User: What surface does the binder cover on this N-acetyltransferase domain-containing protein?

Target: MMGVNKRVFHTDRLQFRKYTMDDLPFYASLWGDEKVMRYIGNGTLKTFMQCKKSLEERVLSNYKNGLGLFVMIEKETGIRIGHAGLVKQKVDGKEEIEIGYWLLPKYWGKGYAKEAAAAFRDYGFQALQMNKLISLINPNHPASIFVARKTGLSYEKTTSFHEMDVLVYSIKRVG

Starting binder: MEDEEDEELREEMKEALRFFERFVREFERERRGGKKFDEEEFIEFLEFADRQFERLFRRFRRR

Reply: It covers two helical stretches of the target, around Met21 to Gly32 and Phe48 to Lys52, plus the loops at Leu45 to Thr47 and Glu76 to Arg80. The binder, a 63-residue minibinder, meets this surface with two helices. All structures and binding effects here are computed, not measured.

User: Each round changes the parent, the best binder so far. What does Glu15→Asp do?

Reply: It gives a predicted gain and becomes the parent. This first-helix residue keeps its salt bridge to target Arg80 but leaves target Phe26. The shorter acid may hold the bridge with less flexibility.

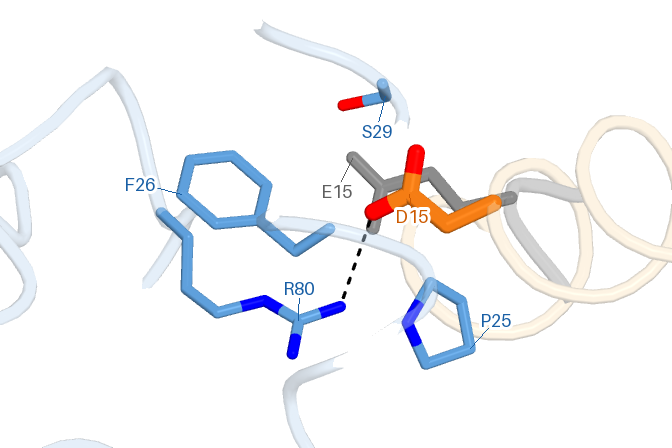
Glu15→Asp near target Phe26 and Arg80, with the old side chain gray, the new one orange and target residues blue. Only one of the repeated predictions is pictured each time, with dashes for its possible hydrogen bonds; a bond that most other predictions lack is treated as absent in the text.

User: And Ala16→Phe + Phe45→Val?

Reply: The pair ranks lower. Position 16 still only grazes target Pro25, and Val45, on the second helix, still meets target Phe48. A smaller side chain may cover that ring less well, but either change could be responsible.

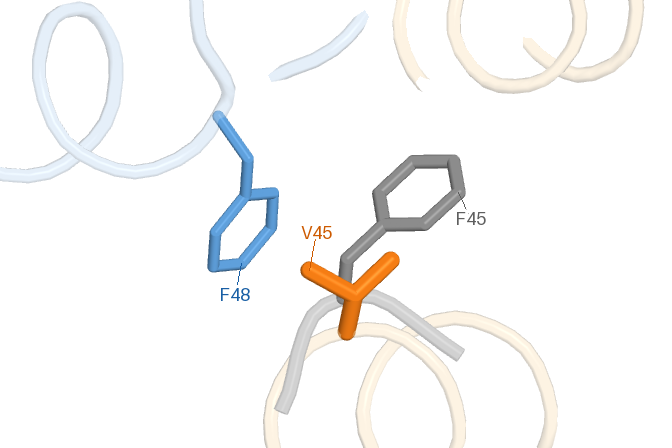
Phe45→Val beside target Phe48.

User: What about Gln52→Glu?

Reply: A large predicted loss. The second-helix glutamine donates a hydrogen bond to target Asp22. Glutamate reaches target Pro25 but puts a negative charge beside that aspartate, probably repelling it.

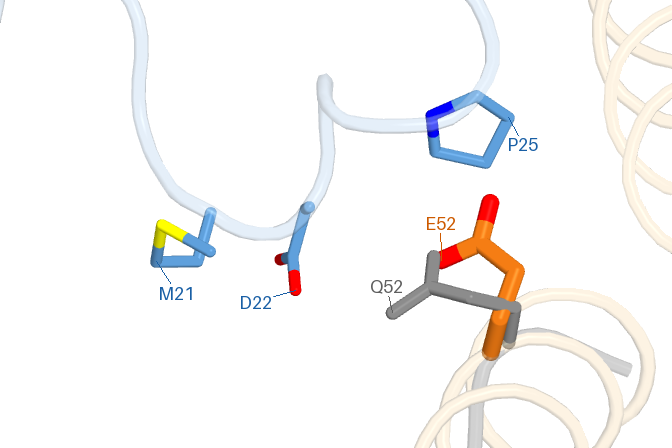
Gln52→Glu near target Asp22 and Pro25.

User: Glu4→Trp?

Reply: It is predicted to be tolerated, with no gain, so the parent stays. Glu4, near the binder's start, rests against target Thr77, while tryptophan finds no lasting partner. That contact seems dispensable.

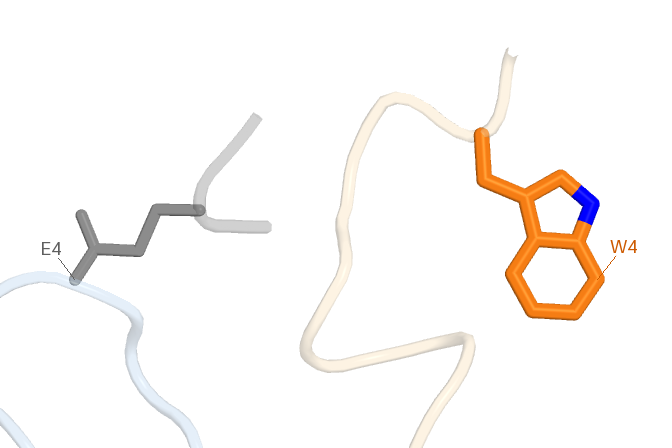
Glu4→Trp, with the old binder overlaid on the new pose and no target residue close enough to draw.

User: How does Gln52→Leu fare?

Reply: Predicted binding is much weaker, and the binder cannot be placed reliably. Leucine, like glutamate, cannot donate a side-chain hydrogen bond to target Asp22, which suggests that bond matters.

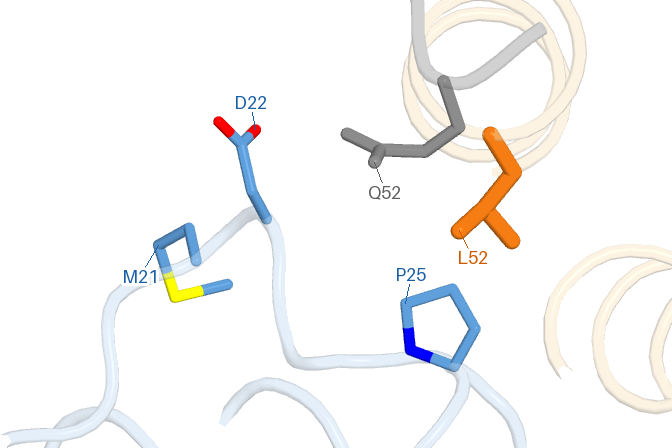
Gln52→Leu overlaid on the earlier pose, near target Asp22 and Pro25.

User: Next, Glu21→Arg + Phe48→Tyr?

Reply: This ranks higher and is carried forward. Binder Tyr48 keeps the ring's contacts with target Leu24, Pro25 and Phe48, and adds a hydrogen bond to the target's Met21 backbone. Binder position 21 has no stable contact before or after, so the hydroxyl is the likelier cause, though it is not tested alone.

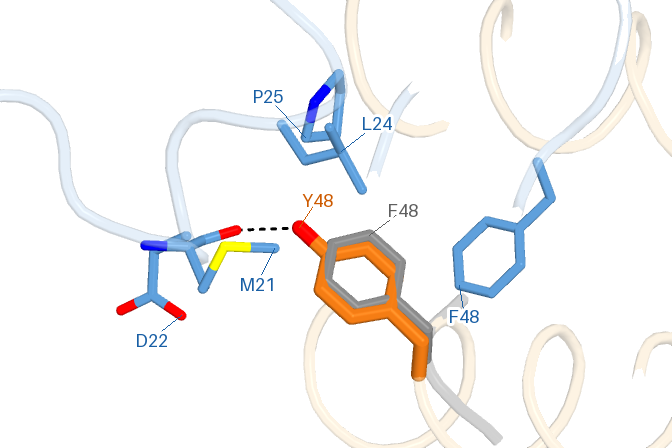
Phe48→Tyr among target Met21, Leu24, Pro25 and Phe48.

User: Glu4→Gln + Tyr48→Val?

Reply: Together they are predicted to diminish binding. Gln4 still touches target Thr77. Valine retains target Phe48 but loses Leu24, Pro25 and the Met21 bond, plausibly because it is too short to span that patch.

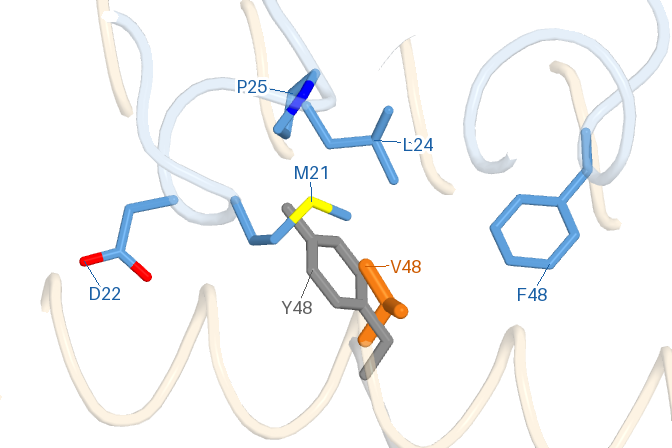
Tyr48→Val near target Met21, Leu24, Pro25 and Phe48.

User: What happens with Phe23→Asp?

Reply: It is predicted to be severely damaging, leaving no dependable pose. The first-helix phenylalanine lies against target Thr47 and Phe48, where a small charged group would be a poor substitute.

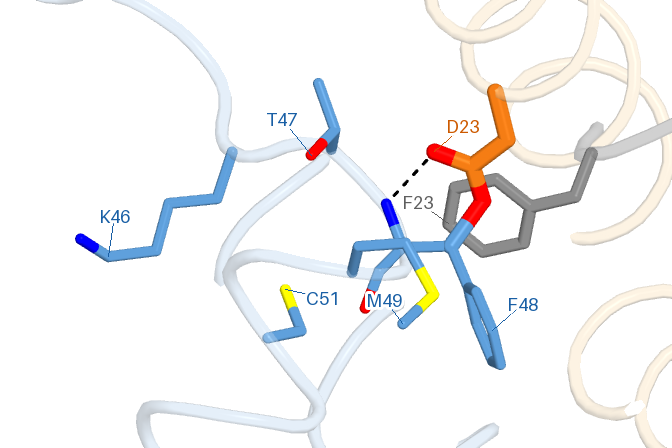
Phe23→Asp near target Thr47 and Phe48.

User: And Glu11→Pro + Phe23→Leu?

Reply: They rank far lower, with the binder's placement uncertain. Proline may distort the first helix where Glu11 meets target Ile79, and leucine may cover target Thr47 and Phe48 less fully. Their effects cannot be separated.

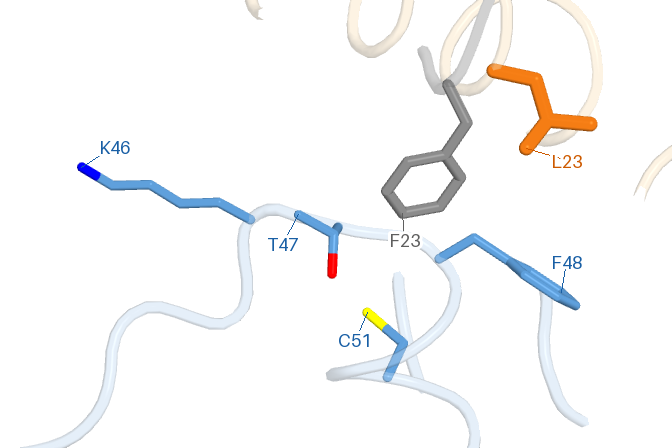
Phe23→Leu overlaid on the earlier pose, near target Thr47 and Phe48.

User: Glu8→Leu + Asp15→Phe?

Reply: The predicted loss is large, and no convincing complex emerges. Glu8 only brushes target Gly78, so removing Asp15's salt bridge to target Arg80 is the more obvious suspect.

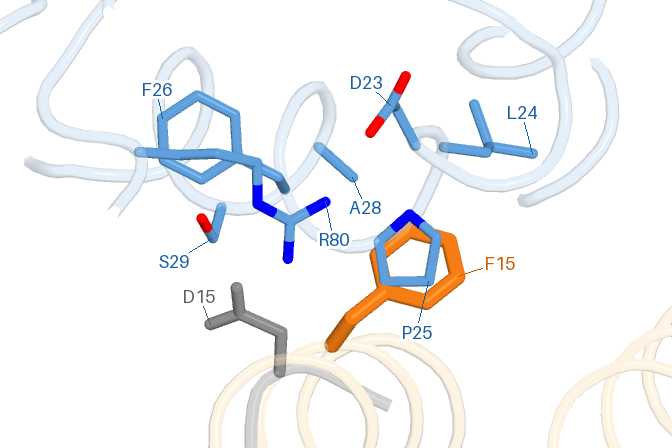
Asp15→Phe overlaid on the earlier pose, near target Pro25, Phe26 and Arg80.

User: How about Phe19→Trp + Gln52→Lys?

Reply: Predicted binding is far weaker, without a trustworthy pose. Binder Phe19 nestles among target Leu24, Pro25, Ala28 and Phe48, where tryptophan may be too bulky. Lysine could complement target Asp22 in charge, yet may not match glutamine's geometry.

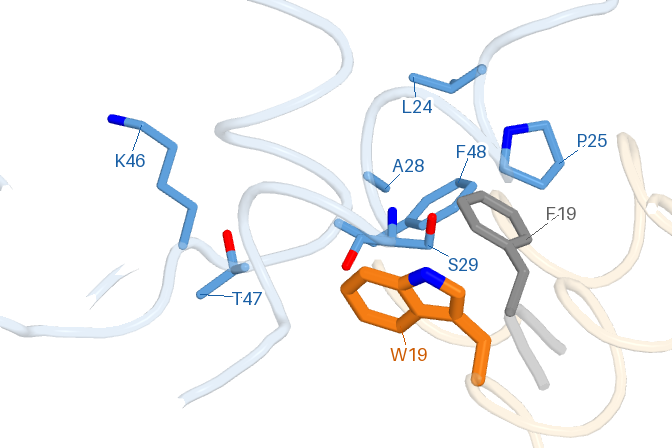
Phe19→Trp among target Leu24, Pro25, Ala28 and Phe48.

User: Asp15→Tyr + Phe23→Tyr?

Reply: These rank much lower, and the pose is unresolved. One removes the acid facing target Arg80; the other adds a hydroxyl to the ring against target Thr47 and Phe48. Either might hurt.

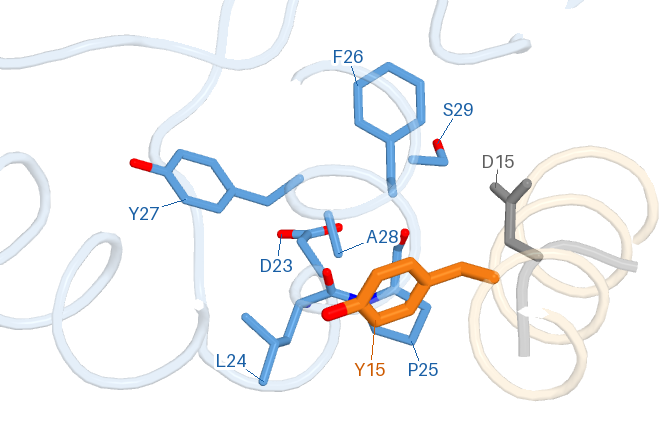
Asp15→Tyr overlaid on the earlier pose, near target Pro25, Phe26 and Ser29.

User: Glu11→Phe + Asp15→Glu?

Reply: A steep predicted loss, with no reliable placement. Glu15 bridges to target Arg80 in the starting design, so suspicion falls more on the bulky Phe11 beside target Ile79.

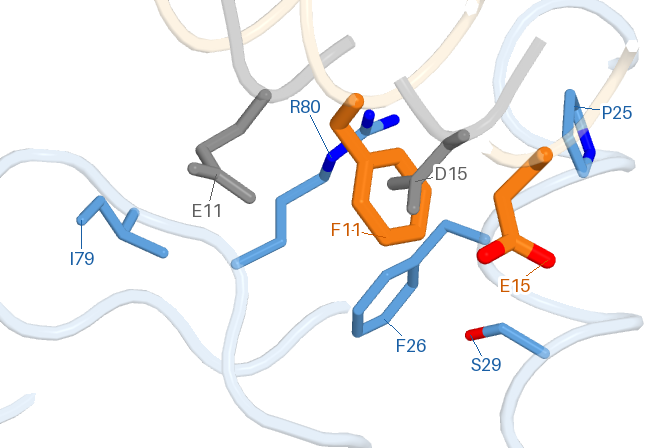
Glu11→Phe + Asp15→Glu near target Ile79 and Arg80.

User: What of Glu26→Pro + Glu44→Lys?

Reply: They are predicted to diminish binding sharply, and the pose becomes uncertain. Glu26 hardly reaches target Lys46, but proline could disrupt the first helix. On the second, Lys44 replaces a salt-bridge partner of target Lys52 with a like charge.

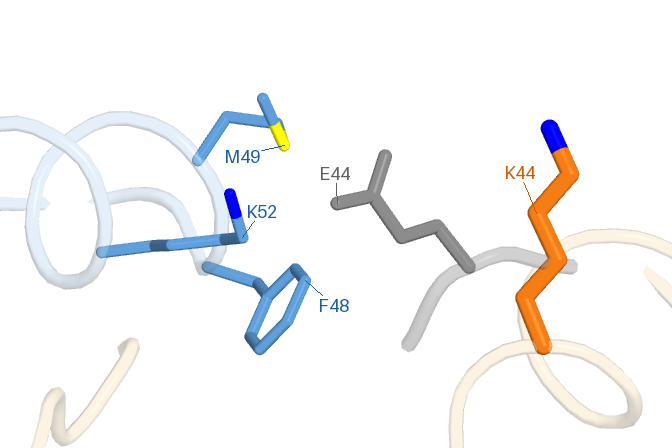
Glu44→Lys overlaid on the earlier pose, near target Met49 and Lys52.

User: Glu4→Lys + Glu11→Val?

Reply: This ranks far lower and yields no credible pose. The parent's glutamates touch target Thr77 and Ile79, respectively. Valine is less suited to helices, but the contacts do not explain so large a drop.

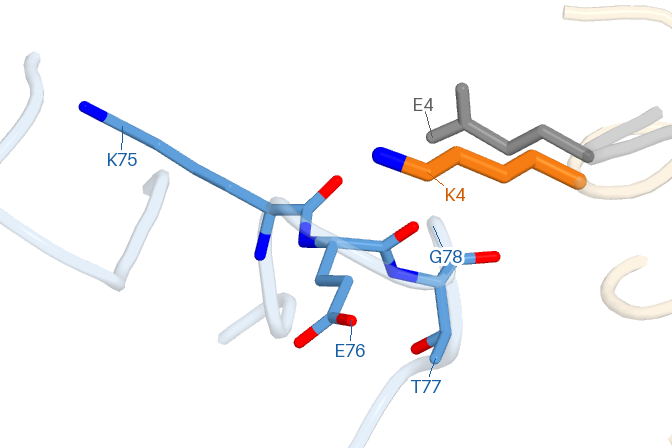
Glu4→Lys overlaid on the earlier pose, near target Thr77 and Gly78.

User: And Glu26→Gln?

Reply: It is predicted to boost binding and joins the parent. Where glutamate skims target Lys46, glutamine lies against target Thr47 and hydrogen-bonds to the target's Phe48 backbone. A neutral amide may settle there more easily. Binder Phe27 also gains contact with target Phe48.

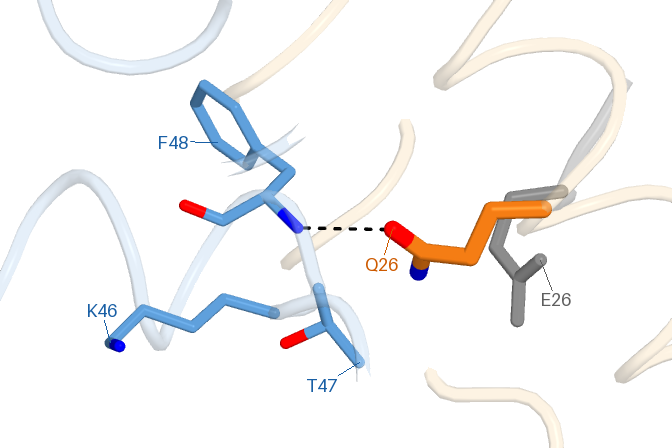
Glu26→Gln beside target Lys46, Thr47 and Phe48.

User: Glu44→Ser + Arg55→Ser?

Reply: Predicted binding is much weaker. The second helix loses Glu44's salt bridge to target Lys52 and Arg55's to target Asp22, along with Glu44's contact with target Met49. Serine is short and uncharged, though each loss's share is unknown.

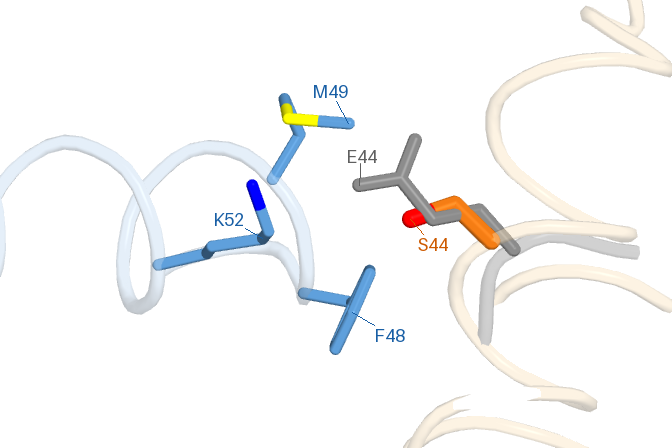
Glu44→Ser near target Phe48, Met49 and Lys52.

User: Glu7→Arg + Glu11→Gln?

Reply: The pair is predicted to be advantageous and is kept. Both glutamates rest on target Ile79. Arg7 instead hydrogen-bonds to the target's Thr77 backbone, while Gln11 keeps Ile79 and bonds to target Arg80's backbone and side chain. Both add hydrogen-bond donors that may suit this loop, so neither takes sole credit.

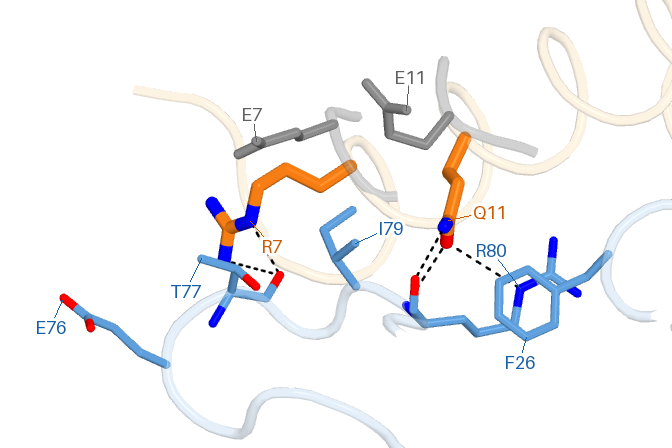
Glu7→Arg + Glu11→Gln near target Thr77, Ile79 and Arg80.

User: Glu4→Pro + Ala16→Leu?

Reply: It ranks about level, and the parent stands. Pro4 gives up a contact with target Gly78, and Leu16, like alanine, scarcely meets target Pro25. Both positions appear peripheral.

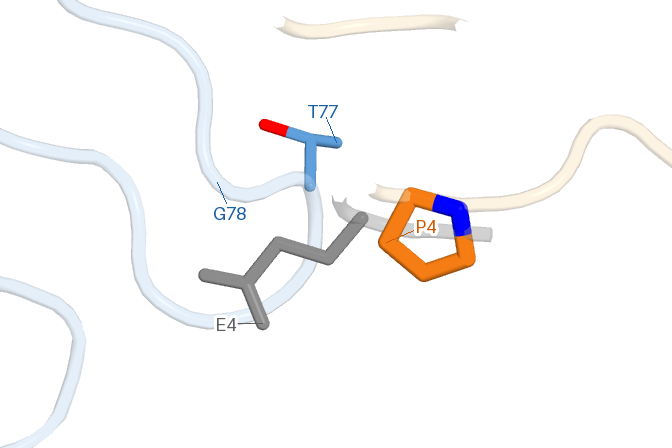
Glu4→Pro near target Thr77 and Gly78.

User: Which design is best overall?

Reply: The one carrying Glu7→Arg + Glu11→Gln + Glu15→Asp + Glu21→Arg + Glu26→Gln + Phe48→Tyr. It ranks far higher than the start, with a confidently predicted interface.

Final binder: MEDEEDRELRQEMKDALRFFRRFVRQFERERRGGKKFDEEEFIEFLEYADRQFERLFRRFRRR

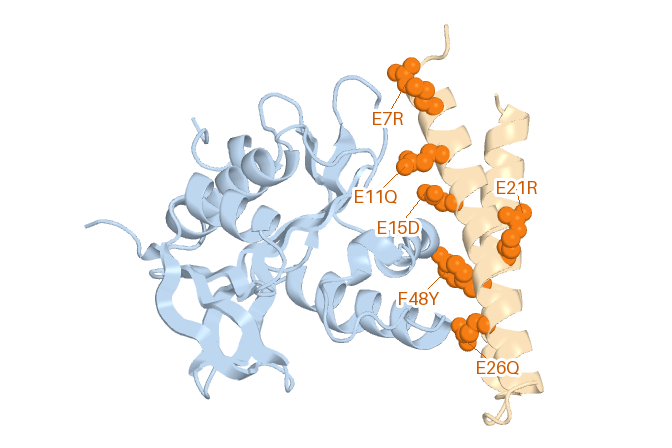
The final complex, with the target pale blue, the binder pale orange and side chains that differ from the start as orange spheres.

User: So what does this target want from a binder?

Reply: The predictions favor an aromatic core of binder Phe19, Phe23, Phe27, Phe45 and Tyr48 around target Phe48, extending over its Leu24 and Pro25, with the tyrosine hydroxyl reaching its Met21 backbone.

Around that core, they favor matched polar partners: binder Asp15 for target Arg80, Glu44 for target Lys52, and Gln52 and Arg55 for target Asp22. Binder Arg7, Gln11 and Gln26 supply hydrogen bonds to the target's backbone. Binder positions 4 and 16 seem to offer little.

They disfavor an acid or leucine at binder position 52 and an acid at 23. With less certainty, since the changes come in pairs, they also argue against shrinking the core rings, enlarging Phe19, removing salt bridges, placing hydrophobic residues at 11 or 15, and putting proline mid-helix.